Q: What are the starting sequences, and how does the binder sit?

A: The target is a bacterial carboxymuconolactone decarboxylase-like domain-containing protein: MTSDLFNSDGYQDRQKWDLGAWPEMYDRLKELRMTVFTAEPGLQLNLMVFTIASQAAGCRHCTAHGAYGLANFGVPIAKVQALWEFADSPMFSPRERAALSFAAAAGSTPRSVTPEHHAELRSHFSDAEVRTLLSAASIAGFMNTYNDSLATVTDQASVDWASQYLAPLGWDVGKHVGQRHEQRLQGPPGT

The binder is a nanobody, numbered sequentially along its chain: QVQLQESGGGLVQAGGSLRLSCAASGSLSNIFAMGWYRQAPGKEREFVATIFINGSTYYADSVKGRFTISRDNAKNTVYLQMNSLKPEDTAVYYCAVIKLGGSNLLPWILYWGQGTQVTVSS

The predicted pose of the binder on its target:
């Protein structure tokens, strides 16, 4: 059958259009992410901003990776699972809520950041920290657009983790499926 | 495939110090970070410390000020200097490597060592 002769999901070019096929850009984005995510106010909050912005944008791929990263960098599973309830959950401080309210607005379509978000950020964060939070949300936007456009295949480790801990909350991998054999073995570059 | 070889665990008195080492070999391109995790009996594995390839470090609150992570890039080795040890630090300590691989720099690929026992007696 013709669909079996090439990728039946219609995303047959996603590996060759993957950012990994452009080494210079791959390296620059790696450096940018490292700079932003390791800056104050700190890795955990920066990744929470990335994750909330990604979820607000509808990027299932980036939401799974952000949440998995939070768990891997020391956020308790219960807090990661409560992330979508940050406004009301007692697990989040007012400082965290200010950042996450901003992230949800920055990632939404249309974007809905307001002067009230600015006021809350100003009351909890230095100017340098606000630039970090803006940058983390912006990296999410970049990655959300790129990965959704390609229907990037989510690696098996992230799918397994998200299926266990996020799927009960309504997450699913959506269109980000494909040849799991190569990604299951190592998650190396897609060749 | 990354191979991790841990060493330096042992028995130590409360208040004492240990230094853990983890040598990485194999396919070392695209390493994003190296770090330490620990698992006490009956508990889930927990994050301890990470050093990123750019030299930045990040610590769990429970070890801040007592533990120091460092790296020797020439030997692809990460160290965990553990000072002021407490009985609560008793655990199997695992080295991990996080590689950026796959599409768009997002997969958090973790490779694990076999673990080394740290026991802190009162």
């Amino acid at each position: 059958m013709t669909s079996d002769l090439f990728n039946s999901d219609g995303y047959q070019d996603r590996q060759k259009w993957d950012l990994g096929a452009w080494p210079e850009m791959y390296d620059r984005l790696k450096e940018l992410r490292m700079t932003v995510f390791t800056a104050e106010p700190g890795l955990q909050l920066n990744l929470m901003v990335f994750t909330i912005a990604s979820q607000a944008a509808g990027c299932r791929h980036c939401t799974a990776h952000g949440a998995y990263g939070l768990a891997n960098f020391g956020v308790p599973i219960a807090k990661v699972q409560a992330l979508w309830e940050f406004a009301d959950s007692p697990m989040f401080s007012p400082r965290e809520r200010a950042a996450l309210s901003f992230a949800a607005a920055a990632g939404s379509t249309p974007r809905s950041v307001t002067p009230e978000h600015h006021a809350e950020l100003r009351s909890h964060f230095s100017d340098a920290e606000v630039r970090t939070l803006l940058s983390a949300a912006s990296i999410a936007g970049f990655m959300n657009t790129y990965n959704d456009s390609l229907a990037t295949v989510t690696d098996q480790a992230s799918v397994d983790w998200a299926s266990q801990y996020l799927a009960p909350l309504g997450w699913d991998v959506g269109k980000h499926v494909g040849q799991r054999h190569e990604q299951r073995l190592q998650g190396p570059p897609g060749t | 495939q990354v191979q991790l070889q841990e060493s330096g665990g042992g028995l130590v008195q409360a208040g004492g110090s240990l230094r853990l080492s983890c040598a990485a070999s194999g396919s070392l391109s695209n390493i994003f970070a190296m770090g330490w995790y620990r698992q006490a009996p009956g508990k889930e594995r927990e994050f301890v410390a990470t050093i990123f390839i750019n030299g930045s470090t990040y610590y769990a609150d429970s070890v801040k000020g007592r533990f120091t992570i460092s790296r020797d890039n020439a030997k692809n080795t990460v160290y965990l200097q553990m000072n002021s040890l407490k009985p609560e630090d008793t655990a199997v300590y695992y080295c991990a490597v996080i590689k950026l691989g796959g599409s768009n720099l997002l997969p958090w690929i973790l490779y694990w060592g076999q673990g080394t026992q740290v026991t802190v007696s009162s």

All structures and outcomes here are computed, not measured, and may be mistaken. The binder's CDR3 lays L105, L106 and W108 against target helices bearing Y26, L29, H65 and M143. CDR2 covers the target's M34, T38 and L43, while framework F47 meets the target's F73.

Q: What do binder mutations F32S and G102Y do?

A: They are predicted to be neutral, so the start remains the reference. In CDR1, serine gives up most packing on target M34, while the CDR3 tyrosine packs on target Y26. Loss and gain may cancel.

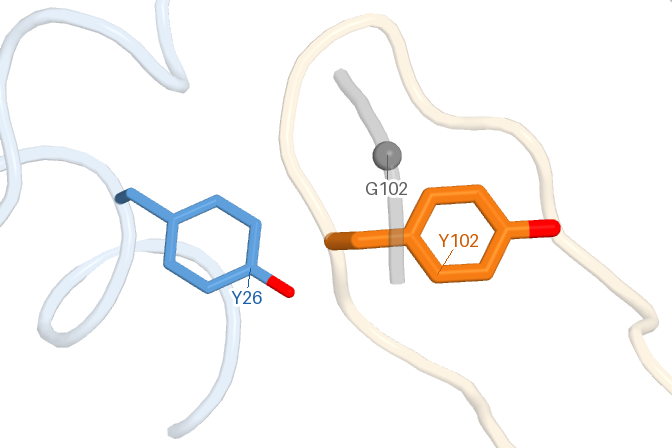
G102Y beside target Y26, with the old side chain gray, the new one orange and target residues blue. In every panel, a dashed line is a polar contact in that particular model; a bond that most other predictions lack is treated as absent in the text.

Q: And N54W with P107H?

A: The pair is expected to reduce affinity and is dropped. W54 adds target T38 to its M34 contact, and H107 hydrogen-bonds to target D155. However, binder S56 and Y58 lose packing on T38 and L43, perhaps displaced by the tryptophan.

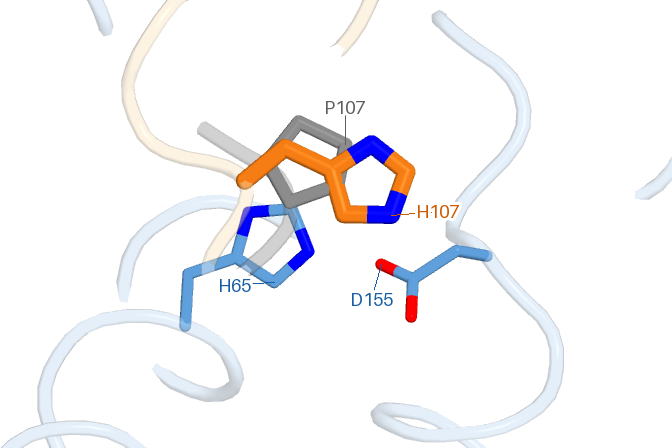
P107H with target H65 and D155.

Q: What about T50H, L100H, S103A and L106N?

A: These are predicted to be deleterious, and the reference stands. The binder shifts, losing hydrogen bonds from positions 100 and 103 to target Y26 and D18. N106 no longer reaches target M143, whose greasy side chain probably suits leucine better.

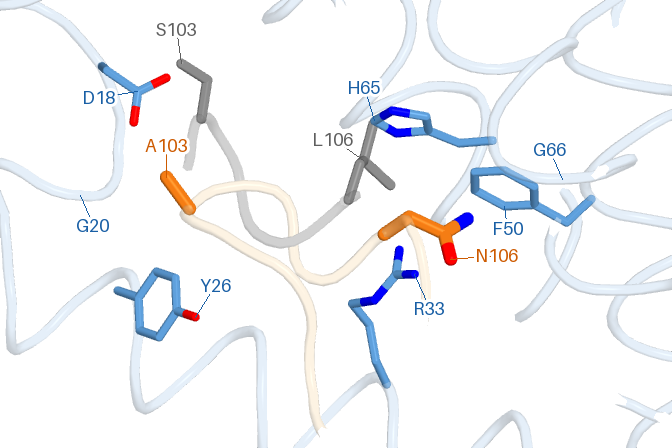
L106N and S103A near target D18, Y26 and H65.

Q: How do N30G and I98V fare?

A: They are predicted to destabilize the complex and are discarded. Binder position 30 had little contact to lose, and V98 still meets target F73. The pose moves and binder L100 loses its bond to target Y26, but the contacts reveal no clear cause.

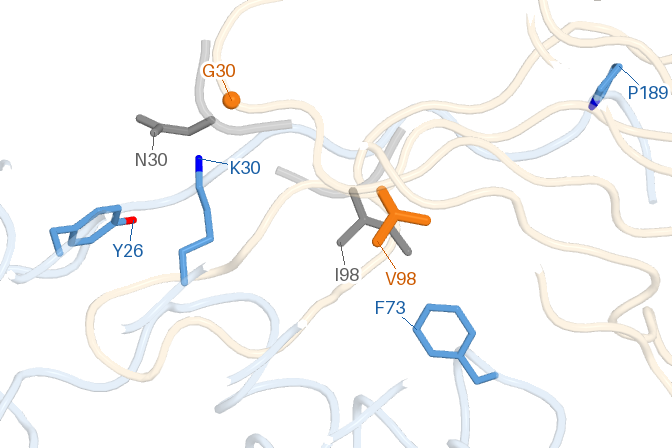
I98V and N30G with target Y26, K30 and F73.

Q: What comes of G101D and S103R?

A: They are expected to enhance affinity and enter the reference. Where serine hydrogen-bonded to target D18, arginine forms a salt bridge and also bonds to the backbones of target Q15 and G20. A long, positive side chain plausibly suits this acidic spot. D101's backbone takes over the Y26 bond from binder L100.

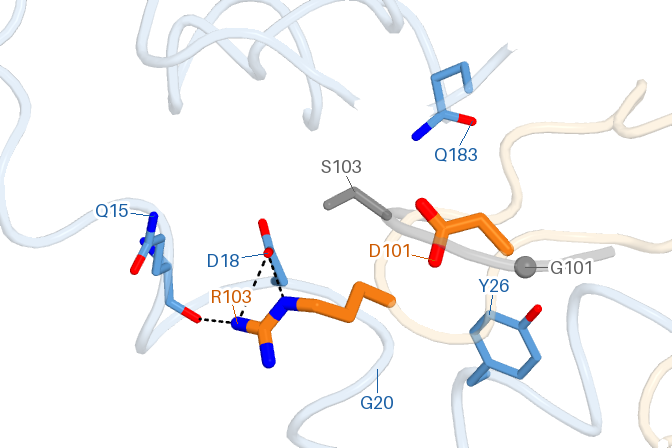
S103R and G101D among target Q15, D18, G20 and Y26.

Q: And R103F with N104Y?

A: The predicted effect is deleterious, so neither stays. F103 abandons the D18 salt bridge for packing on target H181 and R184. Y104 adds contacts with target Q15 and D18, but the binder moves and its L105 loses a backbone bond to target R33.

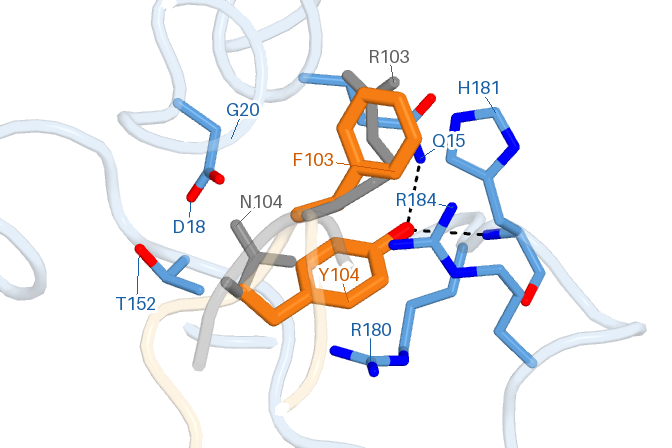
N104Y and R103F near target D18, T152, H181 and R184.

Q: What happens with I53V, Y58R, I98V and D101H?

A: Affinity is expected to fall sharply, leaving the reference unchanged. V53 only grazes target M34, R58 loses tyrosine's packing on target L43 and Q44, and H101 loses the Y26 bond. V98 still contacts target F73. Weakened CDR2 packing may explain the cost, though no mutation is isolated.

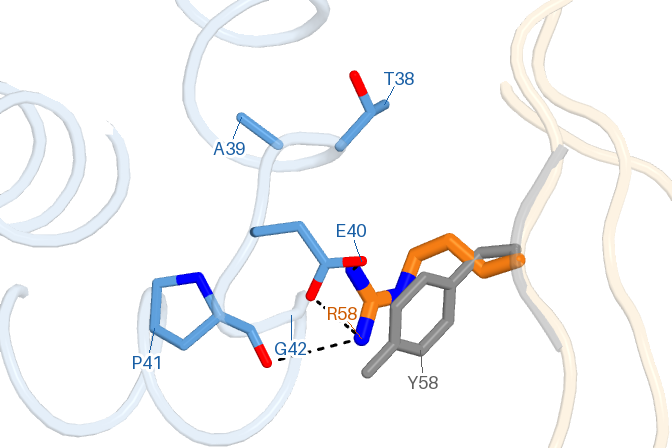
Y58R beside target T38, P41 and G42.

Q: How about Y58F and I109Y?

A: This pair is predicted to stabilize the complex and becomes part of the reference. F58 keeps the packing on target L43 and Q44, suggesting the hydroxyl is dispensable. Y109 reaches target E182 and L185, where isoleucine made no lasting contact.

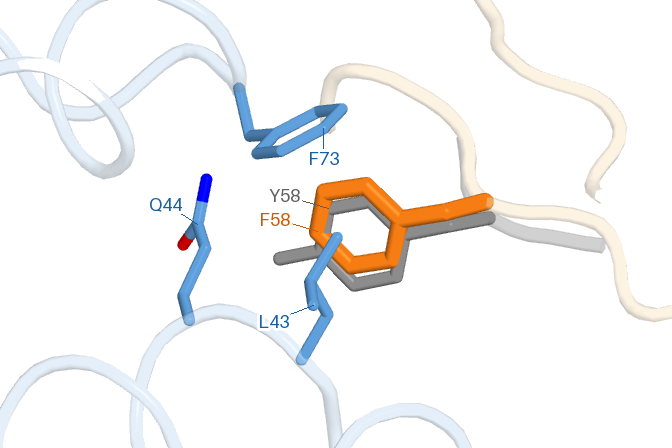
Y58F with target L43, Q44 and F73.

Q: What follows from F52Y, I53L, L105N and W108Y?

A: They are predicted to be strongly deleterious and are set aside. Leucine 105 had packed against target L19, Y26, L29, K30 and R33; polar asparagine keeps packing only on Y26 and K30. L53 retains target M34 and Y108 gains contacts, but binder positions 47, 50 and 52 all leave target F73. Lost hydrophobic burial is a likely cause.

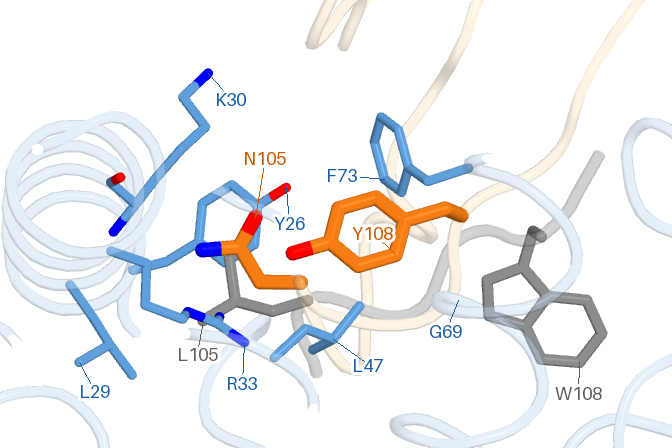
L105N and W108Y near target Y26, K30, R33 and F73.

Q: And I98L, G102S, L105Y and Y109K?

A: A large predicted destabilization rules them out. Y105 packs only on target Y26 and M143, perhaps fitting the leucine's site poorly. L98 and S102 loosen from target F73 and Y26, K109 loses tyrosine's contacts, and the shifted binder breaks R103's salt bridge.

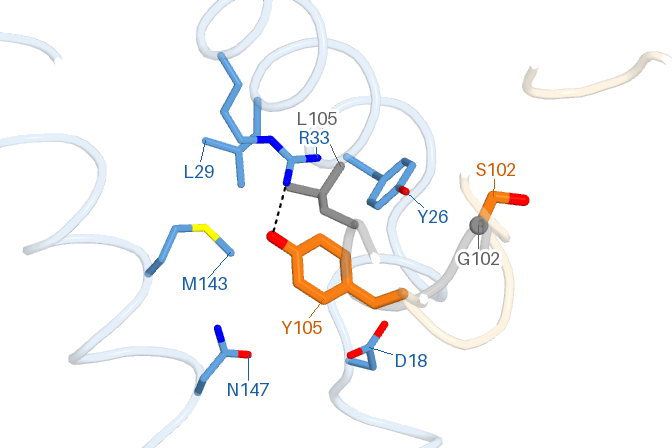
L105Y and G102S near target D18, Y26 and M143.

Q: What do I53Y and N54Y do?

A: They are expected to reduce affinity greatly and are not kept. Both still touch target M34, and Y54 gains a hydrogen bond to target E31, while binder F58 loses target L43. Adjacent rings might crowd the helix, but the contacts hardly explain so large a loss.

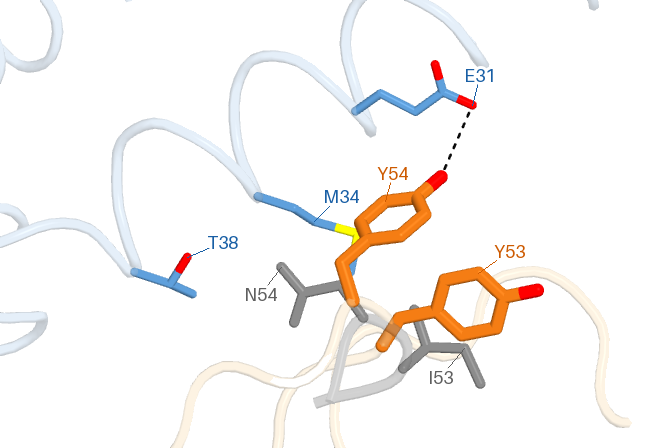
N54Y and I53Y with target E31, M34 and T38.

Q: What about F58W with R103L?

A: The combination is predicted to be deleterious; the reference holds. W58 trades target Q44 for G42. L103 lies against target Q15 and D18, but arginine's salt bridge and hydrogen bonds disappear, which may be the larger cost.

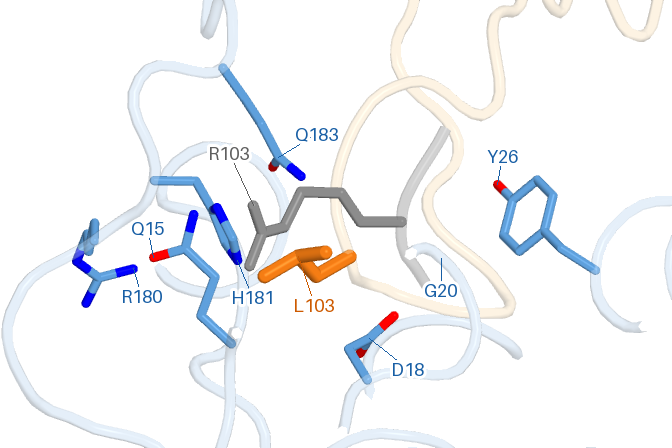
R103L near target Q15, D18 and G20.

Q: And I53V with R103F?

A: Lower affinity is expected, so both are dropped. V53 keeps target M34. In a shifted pose, F103 settles among target L19, L29, M143 and Y146. That hydrophobic packing apparently fails to replace arginine's polar bonds.

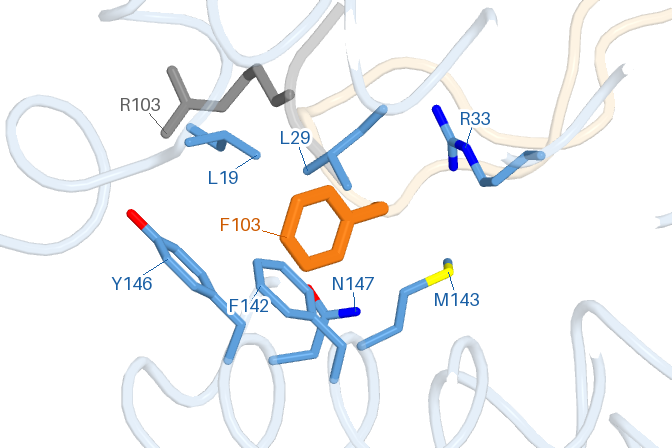
R103F among target L19, L29, M143 and Y146.

Q: How do F32W, A33N, G102P and N104D fare?

A: The set is predicted to be beneficial and forms the new reference. W32 extends packing from target M34 to K30 and R33. Where asparagine made only glancing contacts, D104 hydrogen-bonds to target H61 and pairs its charge with target R180. N33 scarcely touches the target, and P102 gives up a backbone bond to Y26. The larger ring and the charge pairing are plausible contributors, though neither is tested alone.

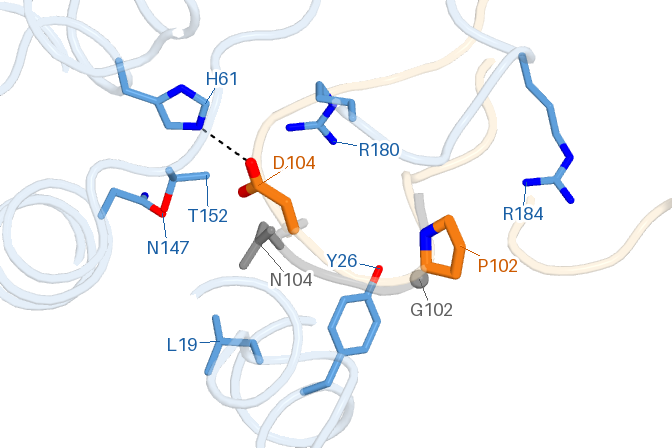
N104D and G102P near target Y26, H61 and R180.

Q: What of S56H, L105W, Y109V and Y111H?

A: These are predicted to destabilize the complex and are not adopted. H56 still bonds to target T38, and position 111 remains marginal. The pose shifts, W105 loses packing on target K30 and R33, and V109 loses target R184, suggesting a poorer CDR3 fit.

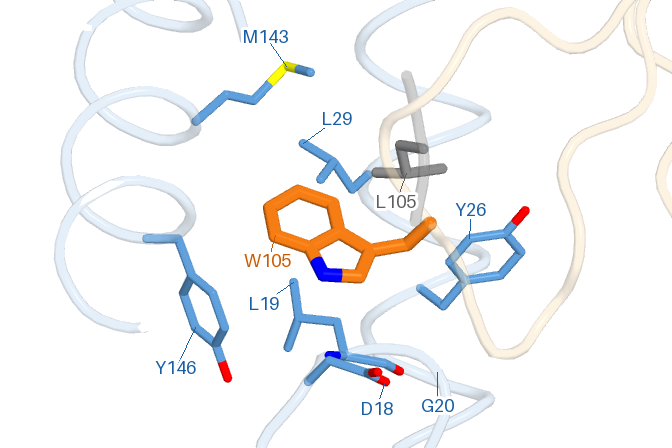
L105W among target L19, Y26, L29 and M143.

Q: Which design comes out best?

A: The one carrying F32W, A33N, Y58F, G101D, G102P, S103R, N104D and I109Y, with a confidently modelled interface and predicted binding far better than at the start: QVQLQESGGGLVQAGGSLRLSCAASGSLSNIWNMGWYRQAPGKEREFVATIFINGSTFYADSVKGRFTISRDNAKNTVYLQMNSLKPEDTAVYYCAVIKLDPRDLLPWYLYWGQGTQVTVSS

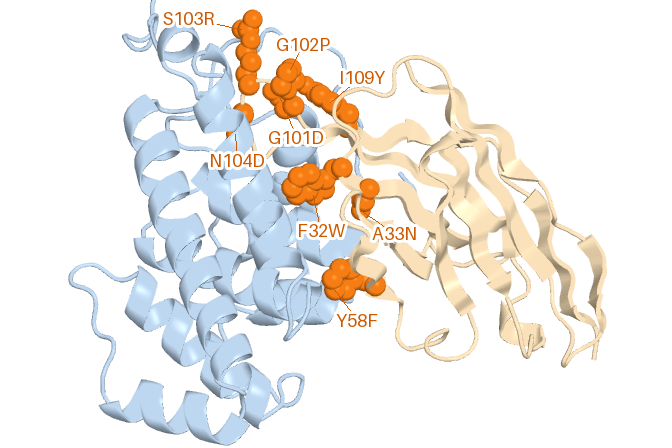
The final complex, with the target pale blue, the binder pale orange and side chains that differ from the start as orange spheres.

Q: What does this target want from a binder?

A: The predictions favor a hydrophobic CDR3 center flanked by matched charges. Binder L105 fills the site around target L19, Y26, L29 and M143, with L106 beside target F50 and H65. Arginine at binder position 103 faces target D18, and aspartates at 101 and 104 pair with target R180.

Aromatic binder residues at 32, 52, 58 and 109 cover target M34, T38, L43 and R184, while binder F47, T50, F52 and I98 surround target F73.

The predictions disfavor polar or aromatic replacements for L105, hydrophobic replacements for R103, and bulky rings at 53 and 54. Because every round combines mutations, these preferences remain inferences.